Q: The target is an expansin from Apatococcus fuscideae, possibly just one domain of it: MRTSRIVFCALASLLSLSLASSRRAGDKLLRDGPDQATYYGAGNDAQSFCSGNGLPNGDGSIPTVALGPDVFNNGAVCGSCIMMAGLGTGAGYTPVSTEPQIYLVNNLCPECGSGVDICADGDGRWQVDYYFTDCY

The starting design is a 69-residue minibinder: MKVKIKSILRFENVGKTVVKFKFEGKNAYVIISKEGVTVKESSKNVKLTEEDKEEILRELKEVIEEARQ

Backbone model:
Amino acid sequence: MRTSRIVFCALASLLSLSLASSRRAGDKLLRDGPDQATYYGAGNDAQSFCSGNGLPNGDGSIPTVALGPDVFNNGAVCGSCIMMAGLGTGAGYTPVSTEPQIYLVNNLCPECGSGVDICADGDGRWQVDYYFTDCY
Amino acid sequence: MKVKIKSILRFENVGKTVVKFKFEGKNAYVIISKEGVTVKESSKNVKLTEEDKEEILRELKEVIEEARQ
């Protein structure tokens, strides 16, 4: 146990926890300010971009999101995941939780830029941070 | 050791660190903050018992302490 944790060989050691976040693929530019998240309704990914193009779409065990074109990479991220947390700021009645949660990317939100559209019932526009991550 | 760490993600704007790991073939993560530590399953197909969660927190104790520095 000491081996895997300590020298933390390729694990980006605990001393560099911030470096681990820099390895995420498709990372957004934090300097442009926080991204936004909205909701587009539970079940409204039944005909998603990913499934309609024969791309990975998940098995229903992880909640799904659509991503804007700046980070969707023309569907290359289909079936990958993000870990996302709300910043506690925004407007509406259904804030995105400040507890990080995992979501599977299966859809395109053409108007979202680098933002996220959550396939769930809810309302509002919320500031969020997210990172791409393995689903499993 | 039953926990295999897969990645660590920092949500600096909300003061939380996520450690993603596999425990006995099950994908899970912990959320570490000043308020405490929460163990989460990565999907609805994963179920961890309370005994599993206790073992996970024991095995991750040093990682959690370092993340909370």

How does it sit on the target?

A: The structures and binding outcomes here are all computed estimates, untested by experiment. The binder lays its sheet over target M83, P100 and Y131, using L9, F11, V18, K20, Y29 and I31. The loop carrying binder N13 and V14 reaches target D129 and L87, while binder S43 and K44 meet target S61.

Q: Would Y29->V make the binder better?

A: Probably not; it looks worse. In the binder's third strand, Y29 rests against target M83, whereas valine finds no lasting contact. The pose shifts, and binder K44 loses its backbone hydrogen bond to target S61. Valine seems too short to reach, and new contacts elsewhere do not compensate. Y29 stays.

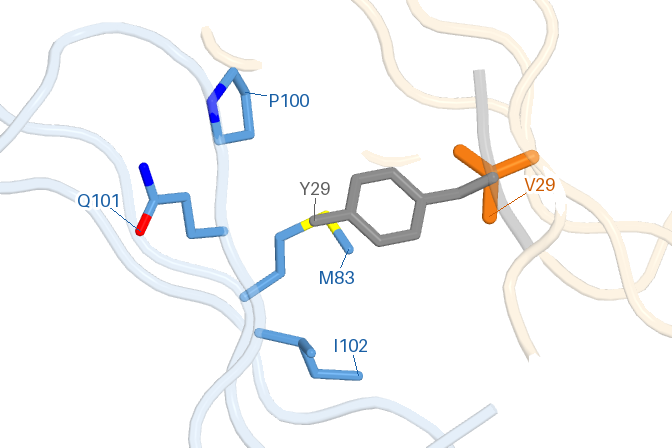
Binder Y29->V near target M83, P100 and I102, with the old side chain gray, the new one orange and target residues blue. Dashes in these pictures mark polar contacts in a single prediction; the discussion ignores those that don't recur across predictions.

Q: Is it true that N13->R would leave binding unaffected?

A: No, binding is predicted to rise. Binder N13 hydrogen bonds to target D129. Arginine makes that a salt bridge and also lies against target P34 and L87 as the pose shifts. Its positive tip probably suits the acid while its long stem suits the nonpolar neighbours. R13 joins the working design, the base for further swaps.

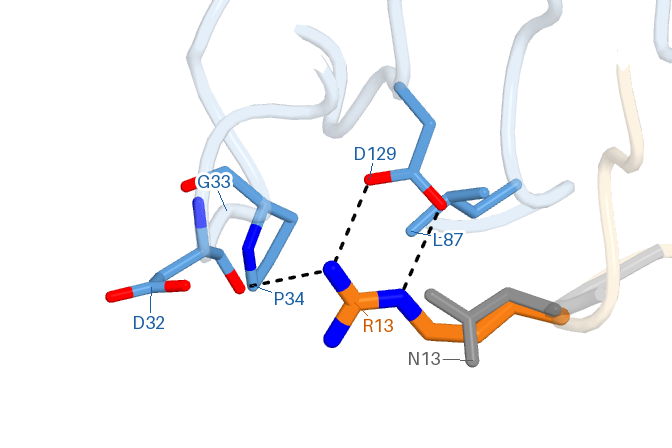
Binder N13->R beside target P34, L87 and D129.

Q: Is S7->E likely to hurt the interaction?

A: No, it probably stays the same. Binder S7, in the first strand, only grazes target T133. Glutamate hydrogen bonds to it and forms a salt bridge with target K28, while binder I8 gains backbone bonds to target G26 and K28. Why these additions bring no benefit is unclear, and the swap is not kept.

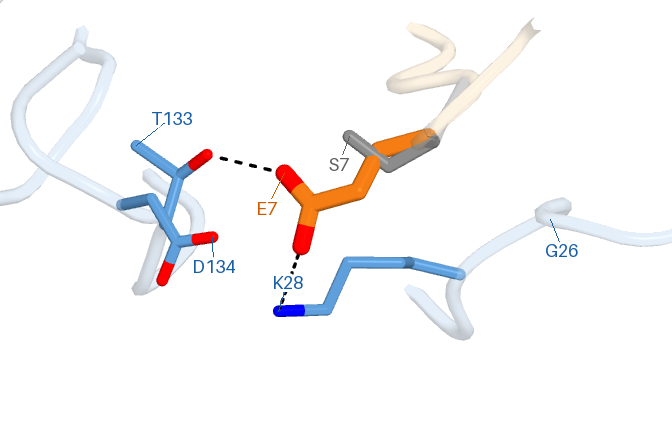
Binder S7->E near target G26, K28 and T133, with the old binder laid onto the new pose.

Q: Would V14->L improve the working design?

A: Probably not; it looks unchanged. Either side chain at this loop position touches target L87 and T98, so leucine appears to do the same nonpolar job. Binder K16 slips off target T98 and P100 at no evident cost. V14 stays.

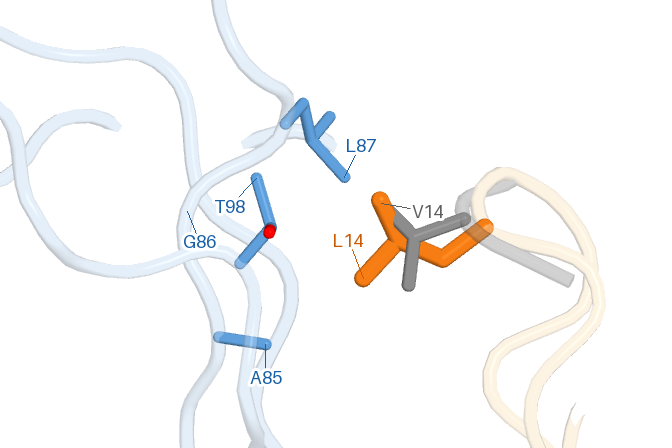
Binder V14->L beside target A85, L87 and T98.

Q: Would binding be unaffected by V18->S?

A: No, predicted binding drops sharply. Binder V18, in the second strand, sits against target P100. Serine loses that contact and only brushes target M83, and the pose shifts. A small polar group is probably a poor partner for this greasy patch, so V18 remains.

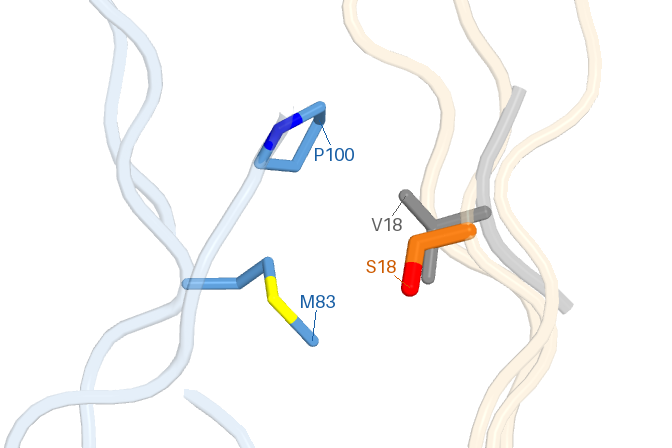
Binder V18->S near target M83 and P100.

Q: Is E54->R likely to do harm?

A: No, the interaction probably holds steady. Position 54 is on the binder's helix, where neither residue keeps any contact with the target. That may be why even reversing the charge matters so little. The working design keeps E54.

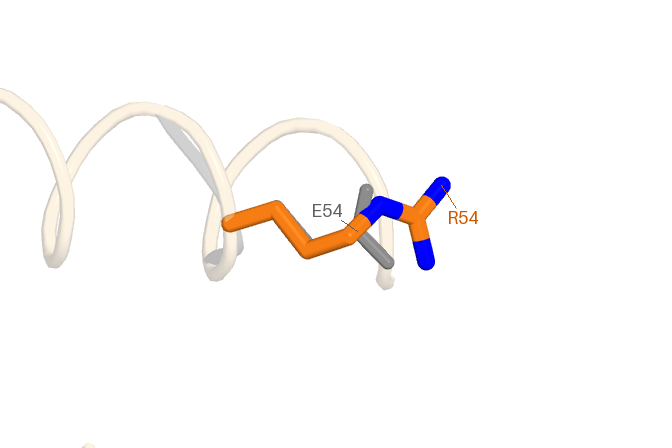
Binder E54->R, with the old binder laid onto the new pose and no target residue close enough to draw.

Q: Would V14->F make a better binder?

A: Probably not; it looks much worse. Phenylalanine still touches target L87 but trades target T98 for A85, and binder S43 loses target I62. Since leucine is tolerated, the trouble may be the ring's bulk and rigid shape. Valine is retained.

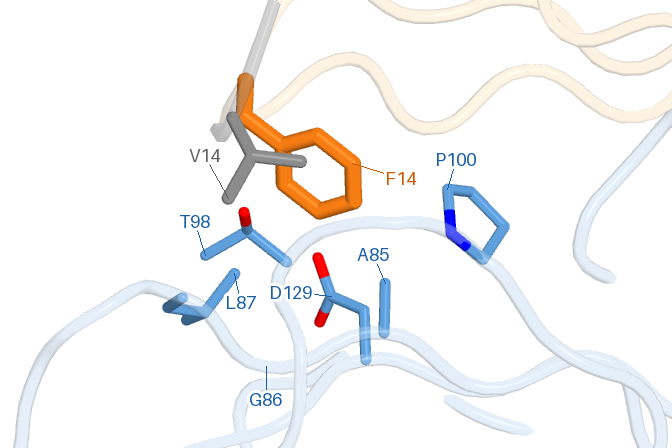
Binder V14->F among target A85, L87, T98 and P100.

Q: Does R13->Y leave binding as it is?

A: No, binding is expected to fall a long way. Tyrosine keeps contact with target L87 but gives up target P34 and the salt bridge to target D129. This round suggests that size alone is not enough, and that the position needs a partner for the acid. R13 stays.

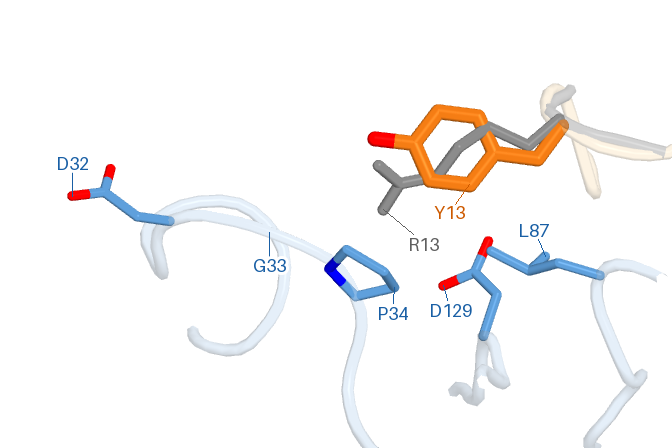
Binder R13->Y beside target P34, L87 and D129.

Q: Could L9->Q weaken the interaction?

A: It probably makes little difference. Binder L9, in the first strand, touches target M83 and Y131; glutamine keeps only Y131. Binder R10 loses its backbone bond to target Y131, but binder R13 gains a bond to target G33 and binder Y29 reaches target I102. These changes may balance out. L9 is kept.

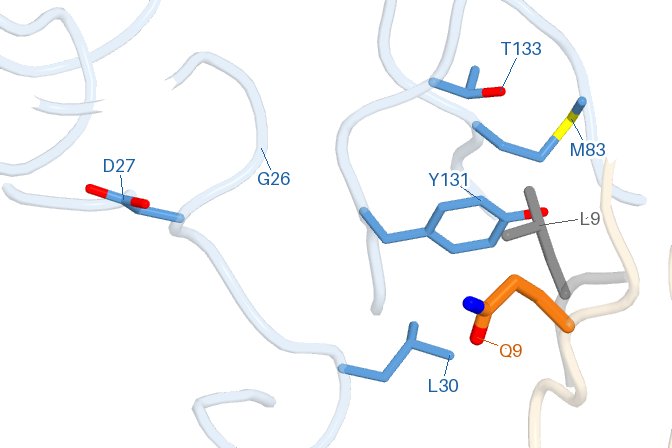
Binder L9->Q near target M83, Y131 and T133.

Q: Would L9->F make the binder better?

A: Probably not; it looks about the same. The ring keeps target Y131 and exchanges target M83 for L29. Binder R10 again loses its backbone bond, while binder Y29 touches and hydrogen bonds to target I102. Position 9 seems to accept varied side chains that reach target Y131. Leucine stays.

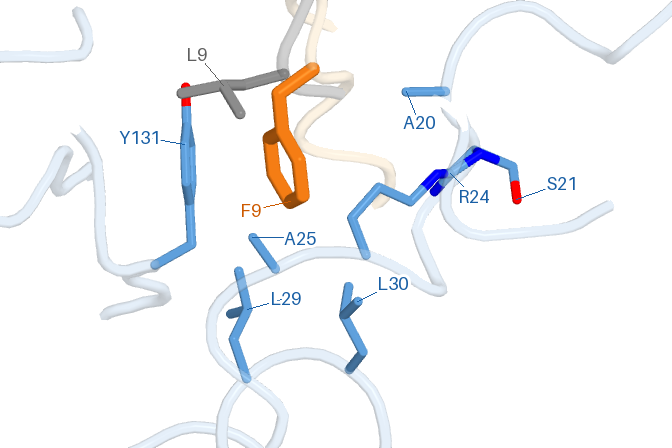
Binder L9->F near target L29, L30 and Y131, with the old binder laid onto the new pose.

Q: Is it true that K6->P would have no effect on binding?

A: No, modelled binding drops steeply. Binder K6 hydrogen bonds to the backbone of target Y136; proline merely skims target A10, in a shifted pose. Proline lacks a backbone NH and restricts the chain's shape, so distortion of the first strand may matter more than the lost bond. K6 remains.

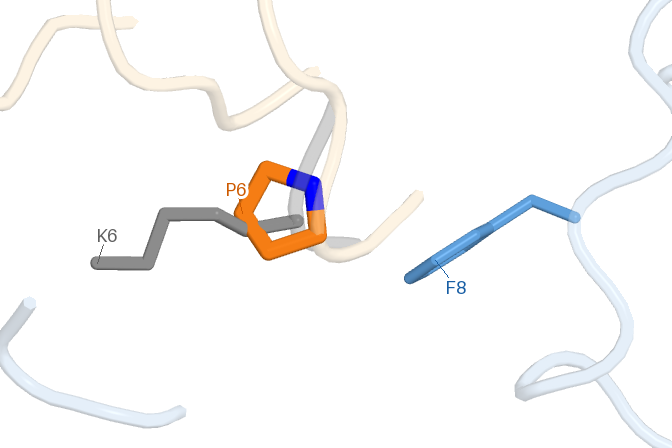
Binder K6->P near target F8, with the old binder laid onto the new pose.

Q: Is R10->I likely to hurt?

A: No, the interaction probably stays level. This first-strand position hydrogen bonds to target Y131 through its backbone, and isoleucine preserves that bond. Isoleucine also suits strands, which may help explain the tolerance. The working design keeps R10.

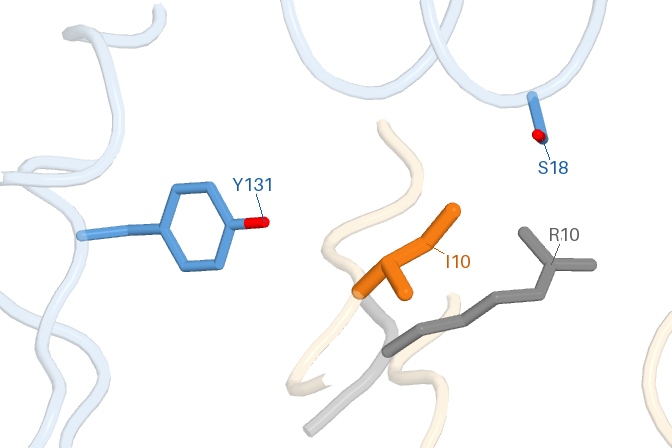
Binder R10->I near target S18 and Y131.

Q: Would I31->V be an improvement?

A: Probably not; it looks unchanged. Valine is one carbon smaller, yet from the binder's third strand it still meets target E99 and P100. The extra carbon appears dispensable, but with nothing gained, I31 stays.

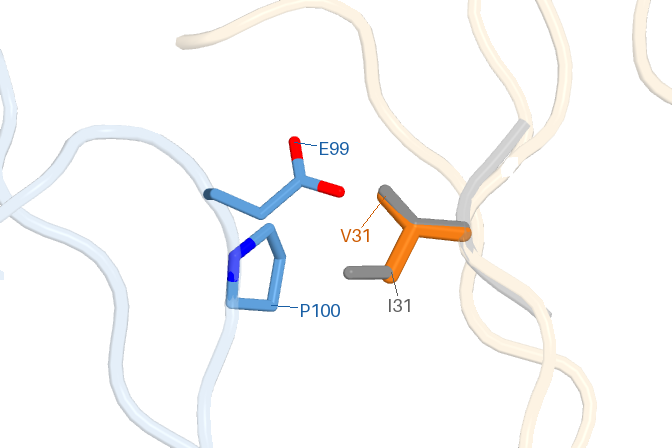
Binder I31->V beside target E99 and P100.

Q: Would V14->N leave binding unaffected?

A: No, binding is predicted to drop. Asparagine hydrogen bonds to the backbone of target T98 but loses valine's snug contact with target L87 and T98. Taken with the leucine and phenylalanine rounds, this points to a modest aliphatic side chain that touches both. V14 is kept.

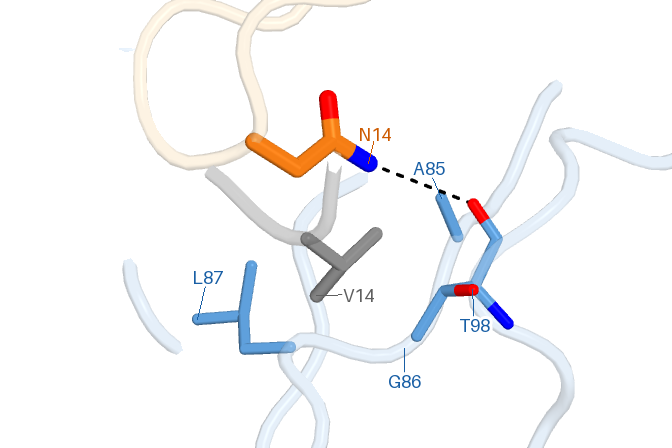
Binder V14->N beside target G86, L87 and T98.

Q: Is S43->N likely to hurt the interaction?

A: Yes, it likely does. Binder S43 nestles against target S61 and I62, whereas asparagine only grazes target Y136. Neighbouring binder K44 also loses its hold on target S61, backbone bond included. The larger side chain may keep this loop from lying close, so serine stays.

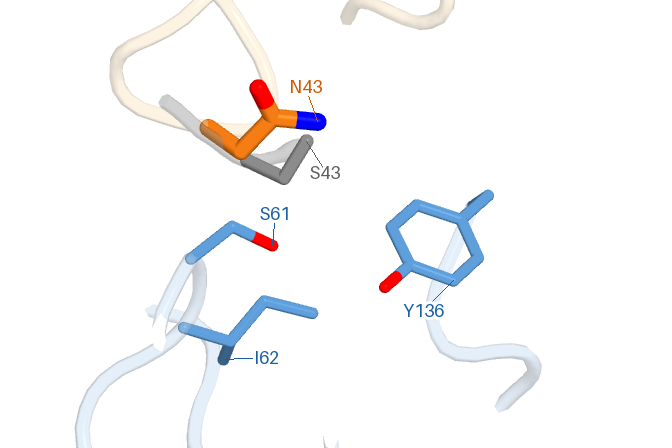
Binder S43->N near target S61, I62 and Y136.

Q: Would N27->Y make the binder better?

A: Probably not; it looks much the same. Both residues lean on target Y136 from the binder's third strand, so the ring adds no new partner. Binder K6 loses its bond to target Y136, suggesting that bond is not essential. The swap is not carried forward.

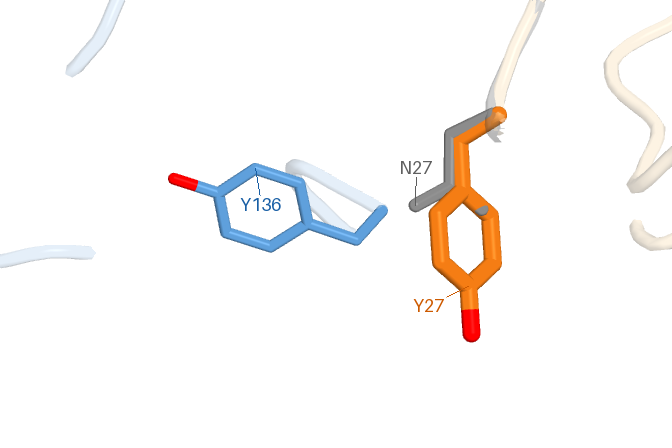
Binder N27->Y beside target Y136, with the old binder laid onto the new pose.

Q: Is it true that N27->P would leave binding unchanged?

A: No, binding is expected to rise. Proline keeps the contact with target Y136. Binder K6 loses its bond there, while binder Y29 now touches target I102 and hydrogen bonds to its backbone. Those same gains bring no net benefit with L9->F, so contacts alone do not settle the cause; proline may hold the strand in a favorable shape. P27 enters the working design.

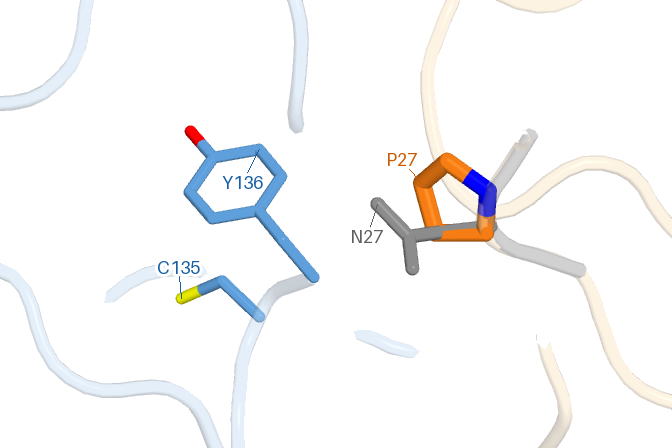
Binder N27->P beside target C135 and Y136, with the old binder laid onto the new pose.

Q: Is E66->D likely to weaken binding?

A: No, it probably stays the same. Neither acid has a steady target partner from this spot on the binder's helix. Binder K22 picks up target Y136, while binder K16 leaves target T98 and binder Y29 loses its bond to target I102, with little net effect. E66 remains.

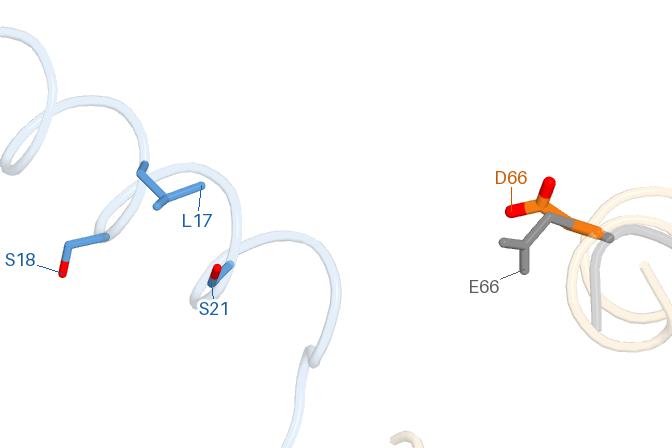
Binder E66->D near target L17, S18 and S21.

Q: Which design comes out best overall?

A: The one carrying N13->R and N27->P, predicted to be far better than the start and modelled with a confident interface: MKVKIKSILRFERVGKTVVKFKFEGKPAYVIISKEGVTVKESSKNVKLTEEDKEEILRELKEVIEEARQ

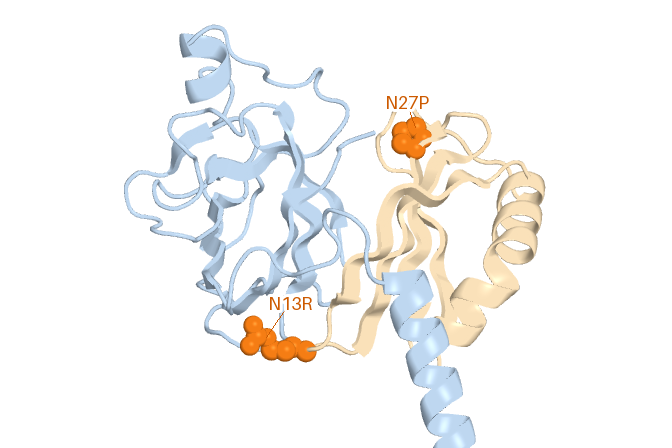
The whole final complex, with the target pale blue, the binder pale orange and the changed side chains, R13 and P27, as orange spheres.

Q: What does this target want from a binder?

A: The predictions favor a sheet with a largely nonpolar face over target M83, P100 and Y131, including a hydrophobic residue at binder position 18 and a long-reaching one such as tyrosine at 29. Binder F11 lies in the middle of that patch, though no swap tests it. Around the edges, they favor arginine at 13 to pair with target D129, valine or leucine at 14 against target L87 and T98, a small serine at 43 beside target S61, and proline at 27 against target Y136.

Binder positions 7, 9, 10, 31, 54 and 66 tolerate the swaps tried without improving. The predictions argue against proline at 6, tyrosine at 13, an aromatic or polar residue at 14, a small polar one at 18, shortening 29 and enlarging 43.